# Changing an antibody Fv against UPF0102 protein NY78_3972

The target is UPF0102 protein NY78_3972, from Desulfovibrionales.

Target sequence: MCAKHLDFGREGEACAEALLSAKGYVVVARNFSTRGGEVDLICRDGDTLVFVEVKARQAGSLARPDEAVTPAKRRKLVRAASAYLSEQDLWDRPCRFDVVAVVSTAGRLTATHLPDAFSLEDAGPAGQLYQPW

Starting Fv, numbered sequentially along each chain: VH: EVQLVESGGGLVQPGRSLRLSCTASGFKFSTSLMSWVRQAPGKGLEWVAEIQSESNNYHTEYAESVKGRFTISRDDSKSIVYLQMNSLRTEDTALYYCTREDTPPGPSGGYDIENMDVWGKGTTVTVSS VL: DIQMTQSPSSVSASVGDRVTITCRASQSIINYLNWYQQKPGKAPKLLIYAADILASGVPSRFSGSGSGTDFTLTISSLQPEDFASYFCQQVLSYPVTFGGGTKVEME

This is the structural model for those sequences.
């Protein structure tokens, strides 16, 4: 990991936030971390809580991983979401997990929003217990 | 047999340093979350520090009471976890346990619920003038 | 920081008694609660993880219950080897914290 990725990551999150805000989402938390879990952005889309993973990379990079969220990352996102829902007493709210892919092209950041990237049921063997939805 | 063996404790004066070692055997050390927990004489348990595996970038966390003075580290090739303790104070006097934390998926929907399923016998640190 | 408050701090009991120990978290920890047993001069031993799951080899007279902020460890019929100190632990958030302990003593 290098300083370029750290700078790009901070700018990428700001880009993602701007995109989601333009869609009418309200950001309620940034860089929420718990033991064993982390979420880049937590937003509201109406009554729905949206837990957002931001993936950022430079255009032309030889490393162009799929935008899919790995099983390990899904477990971390779900753990962070569970902690947030408990802290805020929001277990009765619908929840969703989204990805925002941010690519740098000629110094400009562009973001693509991938809503509903996975469900709690997809997070692992015991994922069925969090919410009725 | 899964085993953790601590060493490096002793009697030291305030302001001095000690390095504790914990040698692990009988399990895959390189993928394990390792921690230090201390217990002052006649007192309860206090979590001190943890270090995660390489897959979690060796992330470390510390209790506020030791932050800036203690450093946890690991050597996966030797299956050893260390606790470097600098600027020791009398309140650091305790029996120091090395622990392995298991991180099973939670059956009730919580993922990666850590628990300390293996403990060493501990090594005693006494900080006294 | 999440404070873990155990009660009682000690209990005197006889073999065969039902013993109940409580642990209260200062904020919700969902089910991220473990219980440990510590006999004098020994290292702690995991009894229960995730609030209600018995660790391997733990007798069925031990049970855990609760979620959110209020948790209970129950020993349904106390045995001589159960005289020990018991600690709860939350593992949801840093710093990881233990309760102050409950000492179960022979009456």
């Amino acid at each position: 990991m290098c300083a370029k990725h750290l700078d790009f990551g901070r700018e990428g999150e700001a880009c993602a936030e701007a995109l989601l805000s333009a869609k009418g989402y309200v950001v309620v938390a940034r860089n929420f971390s718990t033991r064993g879990g982390e979420v880049d952005l937590i937003c509201r889309d109406g009554d729905t809580l949206v837990f957002v993973e931001v993936k950022a990379r430079q255009a032309g990079s030889l490393a162009r991983p799929d935008e899919a969220v790995t099983p390990a990352k899904r477990r971390k996102l779900v753990r962070a979401a569970s902690a947030y829902l408990s802290e805020q007493d929001l277990w009765d709210r619908p929840c969703r997990f989204d990805v925002v892919a941010v690519v740098s092209t000629a110094g400009r950041l562009t973001a693509t929003h991938l809503p509903d990237a996975f469900s709690l049921e997809d997070a692992g063997p015991a994922g069925q217990l969090y919410q009725p939805w | 047999e899964v085993q953790l063996v601590e060493s490096g404790g002793g009697l030291v004066q305030p302001g001095r340093s000690l390095r504790l070692s914990c040698t692990a055997s009988g399990f895959k050390f390189s993928t394990s979350l390792m921690s230090w927990v201390r217990q002052a004489p006649g007192k309860g348990l206090e979590w001190v520090a943890e270090i995660q595996s390489e897959s979690n970038n060796y992330h470390t966390e510390y209790a506020e009471s030791v932050k800036g003075r203690f450093t946890i580290s690991r050597d996966d090739s030797k299956s050893i976890v260390y606790l470097q303790m600098n600027s020791l104070r009398t309140e650091d006097t305790a029996l120091y346990y090395c622990t392995r934390e298991d991180t099973p998926p939670g059956p009730s929907g919580g993922y990666d619920i850590e628990n300390m399923d293996v403990w060493g016998k501990g090594t005693t640190v006494t900080v006294s003038s | 920081d999440i404070q873990m408050t155990q009660s009682p701090s000690s209990v005197s009991a006889s073999v065969g008694d039902r013993v109940t120990i409580t642990c209260r978290a200062s904020q919700s920890i969902i089910n991220y609660l473990n219980w440990y047993q510590q006999k004098p001069g020994k290292a702690p031993k995991l009894l229960i993880y995730a609030a209600d799951i018995l660790a391997s080899g733990v007798p069925s007279r031990f049970s855990g219950s609760g979620s959110g902020t209020d948790f209970t460890l129950t020993i349904s019929s106390l045995q001589p080897e159960d005289f020990a100190s018991y600690f709860c632990q939350q593992v949801l958030s840093y710093p990881v914290t233990f309760g102050g302990g409950t000492k179960v003593e022979m009456e």

All structures and binding effects here are computed predictions, and none comes from an experiment.

## Round 1: heavy-chain Glu114Tyr

Glu114Tyr, in CDR-H3, is predicted to impair binding. The glutamate lies against target Arg35 and forms salt bridges with it and target Arg79. Tyrosine cannot supply that negative charge, which may explain the loss, although the variant has no reliable pose to inspect. Glu114 stays.

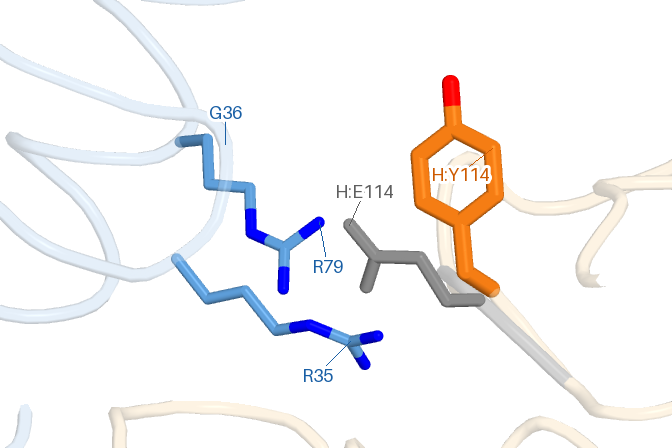
Heavy-chain Glu114Tyr on the earlier pose near target Arg35 and Arg79, with the old side chain gray, the new one orange and target residues blue. In every panel, a dashed line is a polar contact in that particular model; the description keeps to bonds found in a majority of the models.

## Round 2: light-chain Tyr94Arg

With Tyr94Arg in CDR-L3, the Fv is less likely to bind, by the model. The tyrosine rests against target Arg35, whereas the variant cannot be placed with confidence. Putting one arginine beside another probably introduces repulsion as well as removing the ring, and the change is dropped.

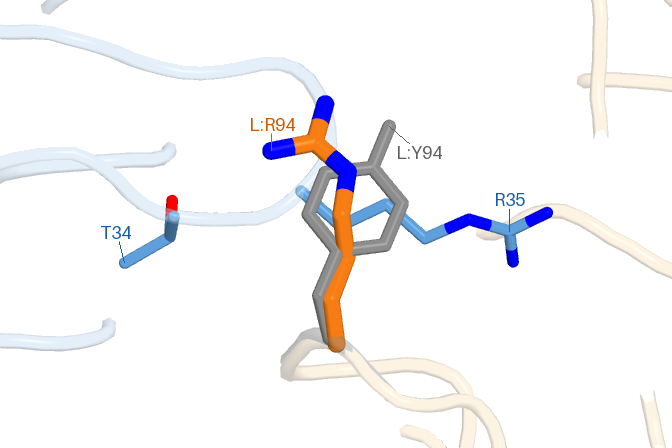
Light-chain Tyr94Arg on the earlier pose, beside target Thr34 and Arg35.

## Round 3: heavy-chain Leu33Ser

Leu33Ser, in CDR-H1, lowers predicted affinity. The leucine only grazes target Arg35, yet the serine variant has no dependable pose. Direct contact explains little here; perhaps leucine's bulk supports the binder residues around that arginine. Leu33 is retained.

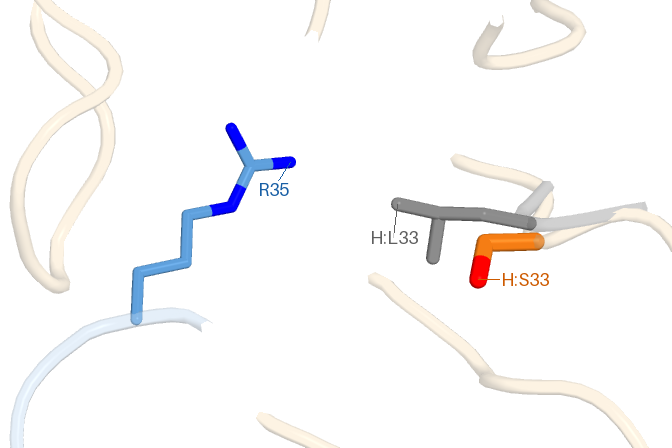
Heavy-chain Leu33Ser on the earlier pose, with target Arg35.

## Round 4: heavy-chain Gly110Leu

Gly110Leu, in CDR-H3, is predicted to improve binding. Glycine's backbone hydrogen bond to target Tyr130 gives way to leucine packing against target Ala123. Burying a nonpolar side chain plausibly outweighs the lost bond. This becomes the best design so far.

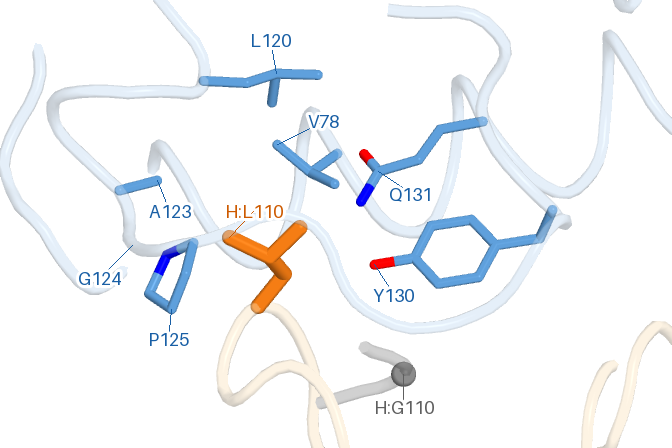
Heavy-chain Gly110Leu, with the old binder on the new pose, near target Ala123 and Tyr130.

## Round 5: heavy-chain Leu110Gln and Glu114Lys, light-chain Ser28Asn and Val91Leu

With these four changes, the Fv is expected to be a much weaker binder, and none is kept. Beforehand, heavy-chain Leu110 meets target Ala123, and heavy-chain Glu114 pairs with target Arg35 and Arg79. Light-chain Ser28 touches target Ser86, while light-chain Val91 makes a backbone hydrogen bond to target Arg79.

The variant yields no trustworthy pose. A lysine facing arginines is the obvious suspect, but its effect cannot be separated from the others.

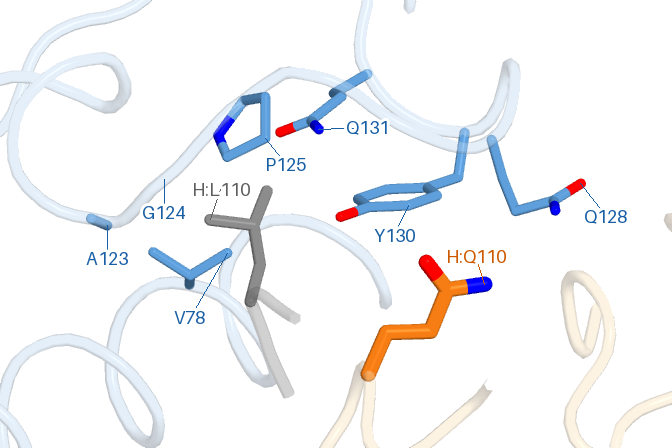
Heavy-chain Leu110Gln on the earlier pose, near target Val78, Ala123 and Tyr130.

## Round 6: heavy-chain Tyr111Phe

The CDR-H3 variant Tyr111Phe is predicted to bind more weakly and is set aside. In the best design so far, Tyr111 only brushes target Arg75 and Arg79. Phenylalanine settles against target Val78, but neighboring heavy-chain Leu110 loses its contact with target Ala123, which may cost more than the new packing returns.

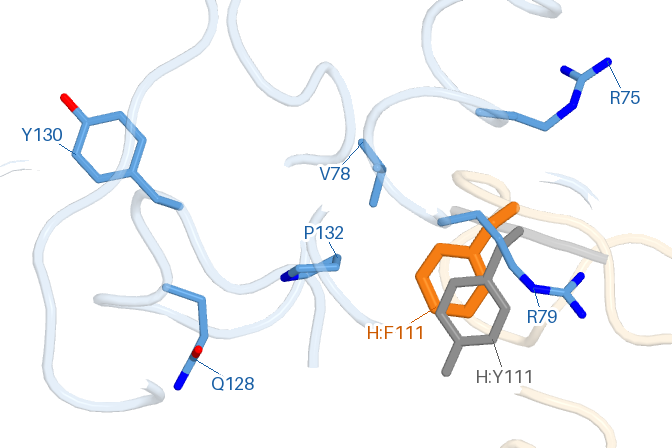
Heavy-chain Tyr111Phe among target Arg75, Val78 and Arg79.

## Round 7: light-chain Tyr94Asp

Predicted affinity is lower with Tyr94Asp, so tyrosine stays. Aspartate preserves the contact with target Arg35 and adds a hydrogen bond to its backbone, but no salt bridge. Light-chain Leu92 gains a backbone hydrogen bond to target Arg79 and takes over from light-chain Ile30 against target Ser82. With both charges disfavored at position 94, the aromatic ring itself probably matters.

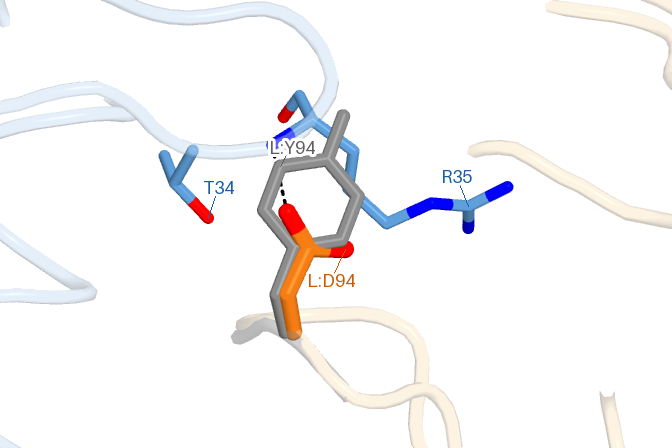
Light-chain Tyr94Asp, with the old binder on the new pose, beside target Thr34 and Arg35.

## Round 8: heavy-chain Gly109Glu, Tyr111Trp and Glu114Trp, light-chain Tyr32Asp

Together, these changes leave predicted affinity about the same and are not adopted. Heavy-chain Trp111 turns a glancing contact into packing across target Val78, Arg79 and Ser82, and heavy-chain Leu110 also reaches that valine. Heavy-chain Glu109 remains marginal, as glycine was.

Heavy-chain Trp114 lies against target Arg35 and Gly36 without the old salt bridges, and heavy-chain Asp112 loses its backbone hydrogen bond to target Arg79. Meanwhile, light-chain Asp32 replaces ring packing against that arginine with a salt bridge. Gains and losses seem to cancel, suggesting that losing heavy-chain Glu114 can be compensated.

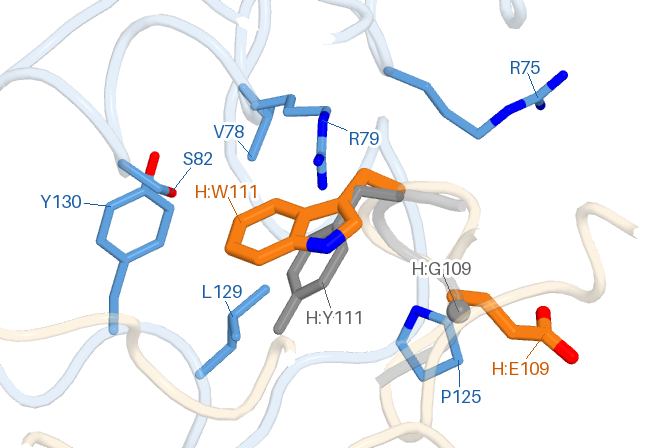
Heavy-chain Tyr111Trp and Gly109Glu near target Arg75, Val78, Arg79 and Ser82.

## Round 9: light-chain Ser93Leu

Ser93Leu, in CDR-L3, is predicted to impair binding and is discarded. Serine skims target Thr34 and Arg35, whereas leucine sits against the helix bearing target Ala83, Ser86 and Glu87. Light-chain Gln27 and Leu92 also gain contacts along that helix. The interface looks richer, so the contacts do not explain this result.

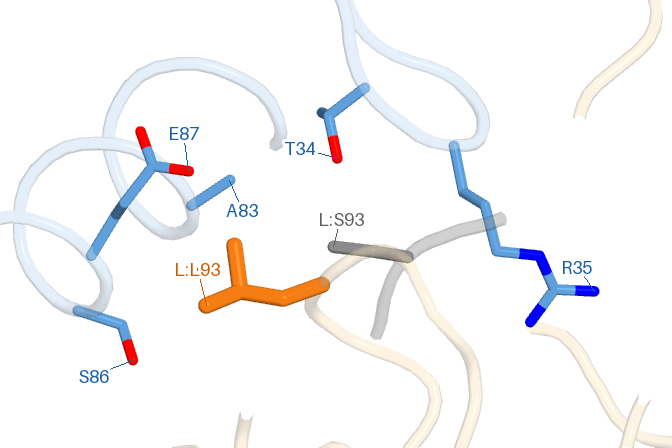
Light-chain Ser93Leu with target Arg35, Ala83, Ser86 and Glu87.

## Round 10: heavy-chain Tyr111Leu

Tyr111Leu makes the Fv less likely to bind, by the model. Faint contacts with target Arg75 and Arg79 are exchanged for a faint one with target Ser82. The smaller side chain apparently finds no snug fit, and the best design so far is unchanged.

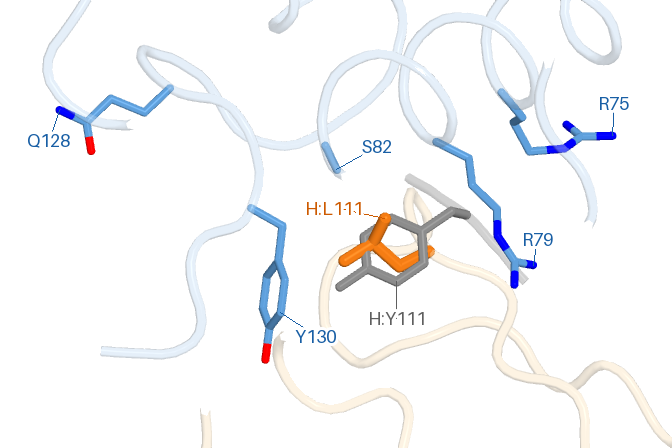
Heavy-chain Tyr111Leu near target Arg75, Arg79 and Ser82.

## Round 11: heavy-chain Pro105Ile and Tyr111Phe, light-chain Ile30Val and Asn31Ile

This combination is predicted to bind more tightly, and all four changes carry forward. The pose shifts, bringing in positions that had no steady contact: heavy-chain Ile105 meets target Arg75, and light-chain Ile31 meets target Ala126. Also in CDR-L1, position 30 moves from target Ser82 to target Trp91 and Tyr130.

Heavy-chain Phe111 now packs against target Val78 and Ala126. Nearby, heavy-chain Ser108 gains target Ala123, and heavy-chain Leu110 gains target Arg74 and Leu120. Broader nonpolar burial is a reasonable explanation, though no single change can take the credit. Tyr111Phe was unfavorable alone, so either its effect depends on context or the others outweigh it.

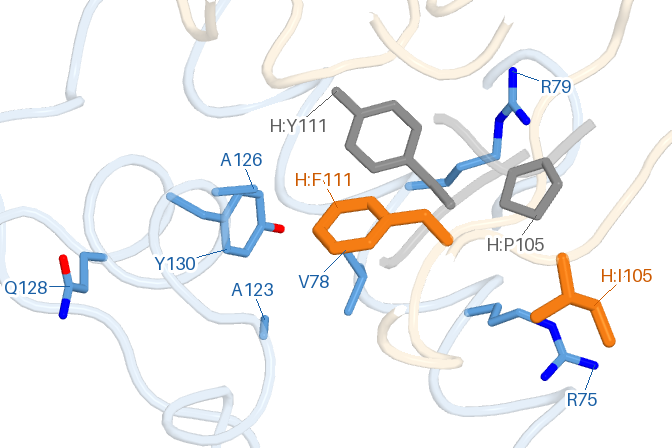
Heavy-chain Tyr111Phe and Pro105Ile with target Arg75, Val78 and Ala126.

## Round 12: heavy-chain Asp112Ser and Glu114Leu, light-chain Ser28Thr and Val96Leu

Predicted affinity is far lower with this set, which is dropped. In the best design so far, heavy-chain Asp112 lies against target Arg75 and makes a backbone hydrogen bond to target Arg79, while heavy-chain Glu114 holds its salt bridges. Light-chain Ser28 contacts target Ser86 and Trp91, and light-chain Val96 flanks target Arg35.

The variant's placement is too uncertain to read. Stripping two acids from a loop facing so many arginines is a likely cause, though the light-chain changes may contribute.

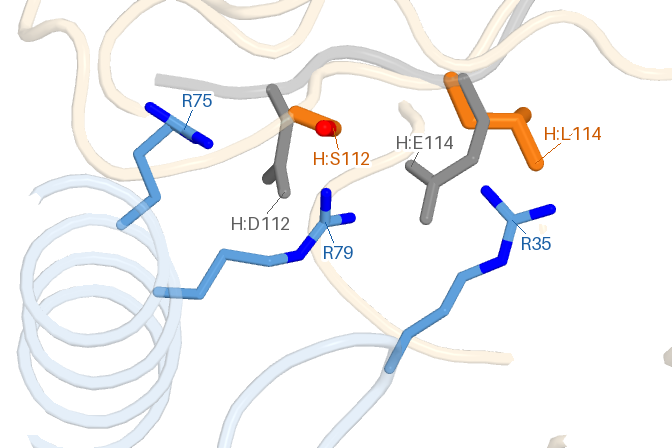
Heavy-chain Asp112Ser and Glu114Leu on the earlier pose, facing target Arg35, Arg75 and Arg79.

## Round 13: heavy-chain Ile105Met, Gly109Asp and Leu110Glu, light-chain Leu92Ile

This variant is expected to be a weaker binder and is not kept. Heavy-chain Asp109 retains glycine's backbone hydrogen bond to target Arg75 and adds a salt bridge to target Arg74. However, heavy-chain Met105 hardly reaches target Arg75, and heavy-chain Glu110 keeps target Leu120 but loses leucine's packing against target Arg74 and Ala123.

Light-chain Ile92 covers target Ser82 and Ala83 as leucine did, while light-chain Gln27 loses a hydrogen bond to target Ser86. The added charge pair apparently cannot repay these losses.

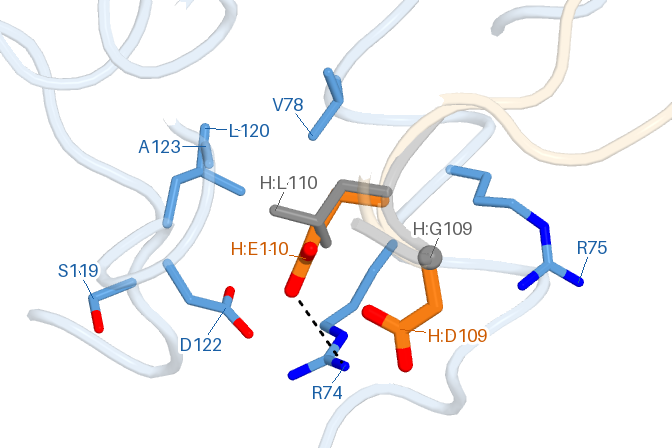
Heavy-chain Leu110Glu and Gly109Asp near target Arg74, Arg75, Leu120 and Ala123.

## Round 14: heavy-chain Thr31Ser

Thr31Ser, in CDR-H1, is predicted to leave binding essentially unchanged. Neither side chain touches the target consistently. Heavy-chain Phe111 loses contact with target Ala126 at no evident cost, and the best design so far stands.

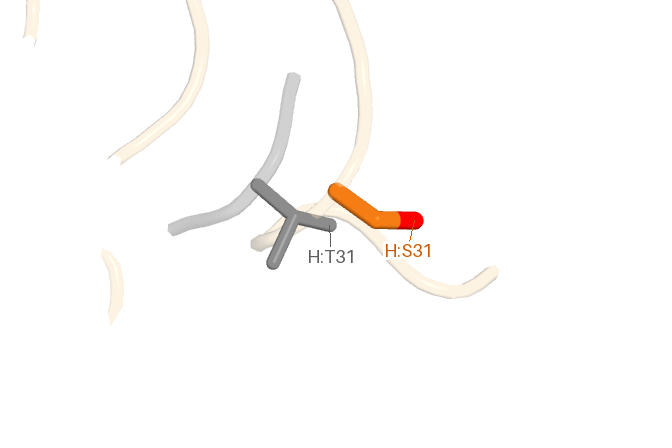
Heavy-chain Thr31Ser, with no target residue close enough to draw.

## Round 15: heavy-chain Pro104Glu

With Pro104Glu in CDR-H3, the Fv is more likely to bind, by the model, and the change is kept. Neither residue has a steady target contact, but heavy-chain Ser108 gains a hydrogen bond to the backbone of target Asp122. The effect looks indirect: removing proline may let the loop adjust, or the negative charge may suit this arginine-rich surface from a distance.

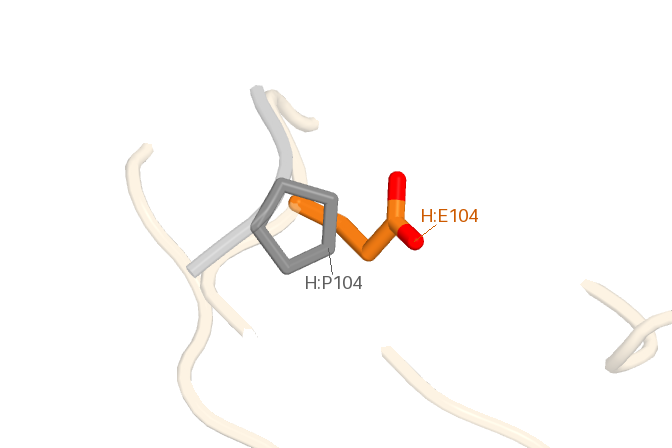
Heavy-chain Pro104Glu, with no target residue within drawing range.

## Round 16: heavy-chain Thr31Ser, Gly106Asp and Asn115Phe, light-chain Ser28Gly

Predicted affinity is higher with these changes, and all are kept. None of the three heavy-chain positions contacts the target steadily, before or after. Light-chain Gly28 preserves the backbone hydrogen bond to target Ser86 but gives up packing against target Trp91, and heavy-chain Ser108 loses its bond to target Asp122. The contacts leave this gain unexplained.

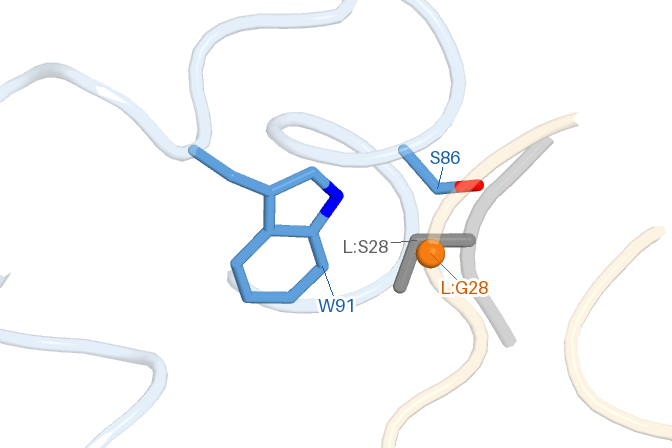
Light-chain Ser28Gly beside target Ser86 and Trp91.

## The resulting design

The round 16 design is the best overall and is predicted to bind far more tightly than the start, with a confidently modelled interface. It carries heavy-chain Thr31Ser, Pro104Glu, Pro105Ile, Gly106Asp, Gly110Leu, Tyr111Phe and Asn115Phe, plus light-chain Ser28Gly, Ile30Val and Asn31Ile.

Final sequence: VH: EVQLVESGGGLVQPGRSLRLSCTASGFKFSSSLMSWVRQAPGKGLEWVAEIQSESNNYHTEYAESVKGRFTISRDDSKSIVYLQMNSLRTEDTALYYCTREDTEIDPSGLFDIEFMDVWGKGTTVTVSS VL: DIQMTQSPSSVSASVGDRVTITCRASQGIVIYLNWYQQKPGKAPKLLIYAADILASGVPSRFSGSGSGTDFTLTISSLQPEDFASYFCQQVLSYPVTFGGGTKVEME

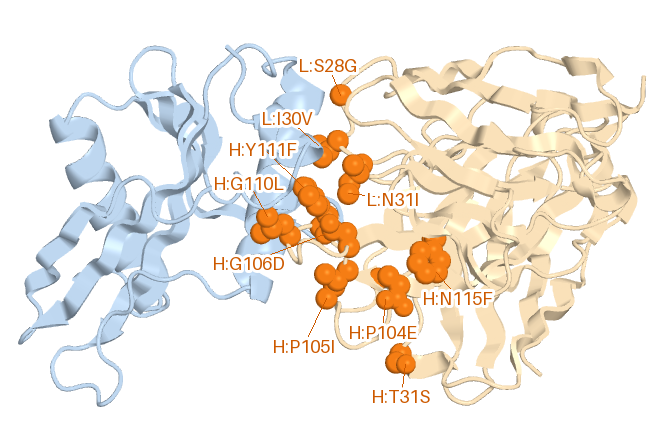
The whole final complex, with the target pale blue, the binder pale orange and side chains that differ from the start as orange spheres.

## What this target wants from a binder

The predictions favor acids facing the target's arginines. Heavy-chain Glu50, Glu101 and Glu114 pair with target Arg35, flanked by light-chain Val96 and the ring of light-chain Tyr94. Heavy-chain Glu114 also pairs with target Arg79, and heavy-chain Asp112 with target Arg75.

Beside these charges, they favor nonpolar side chains: heavy-chain Ile105 against target Arg75, heavy-chain Leu110 and Phe111 over target Val78, Leu120 and Ala123, and light-chain Val30 and Ile31 over target Trp91, Ala126 and Tyr130.

They disfavor positive charge near target Arg35, removing CDR-H3 acids without compensation, and trading heavy-chain Leu33 for serine. Polar replacements for heavy-chain Leu110 also look risky, though they appear only in combinations. Extra contacts alone, as with light-chain Ser93Leu, do not guarantee higher predicted affinity.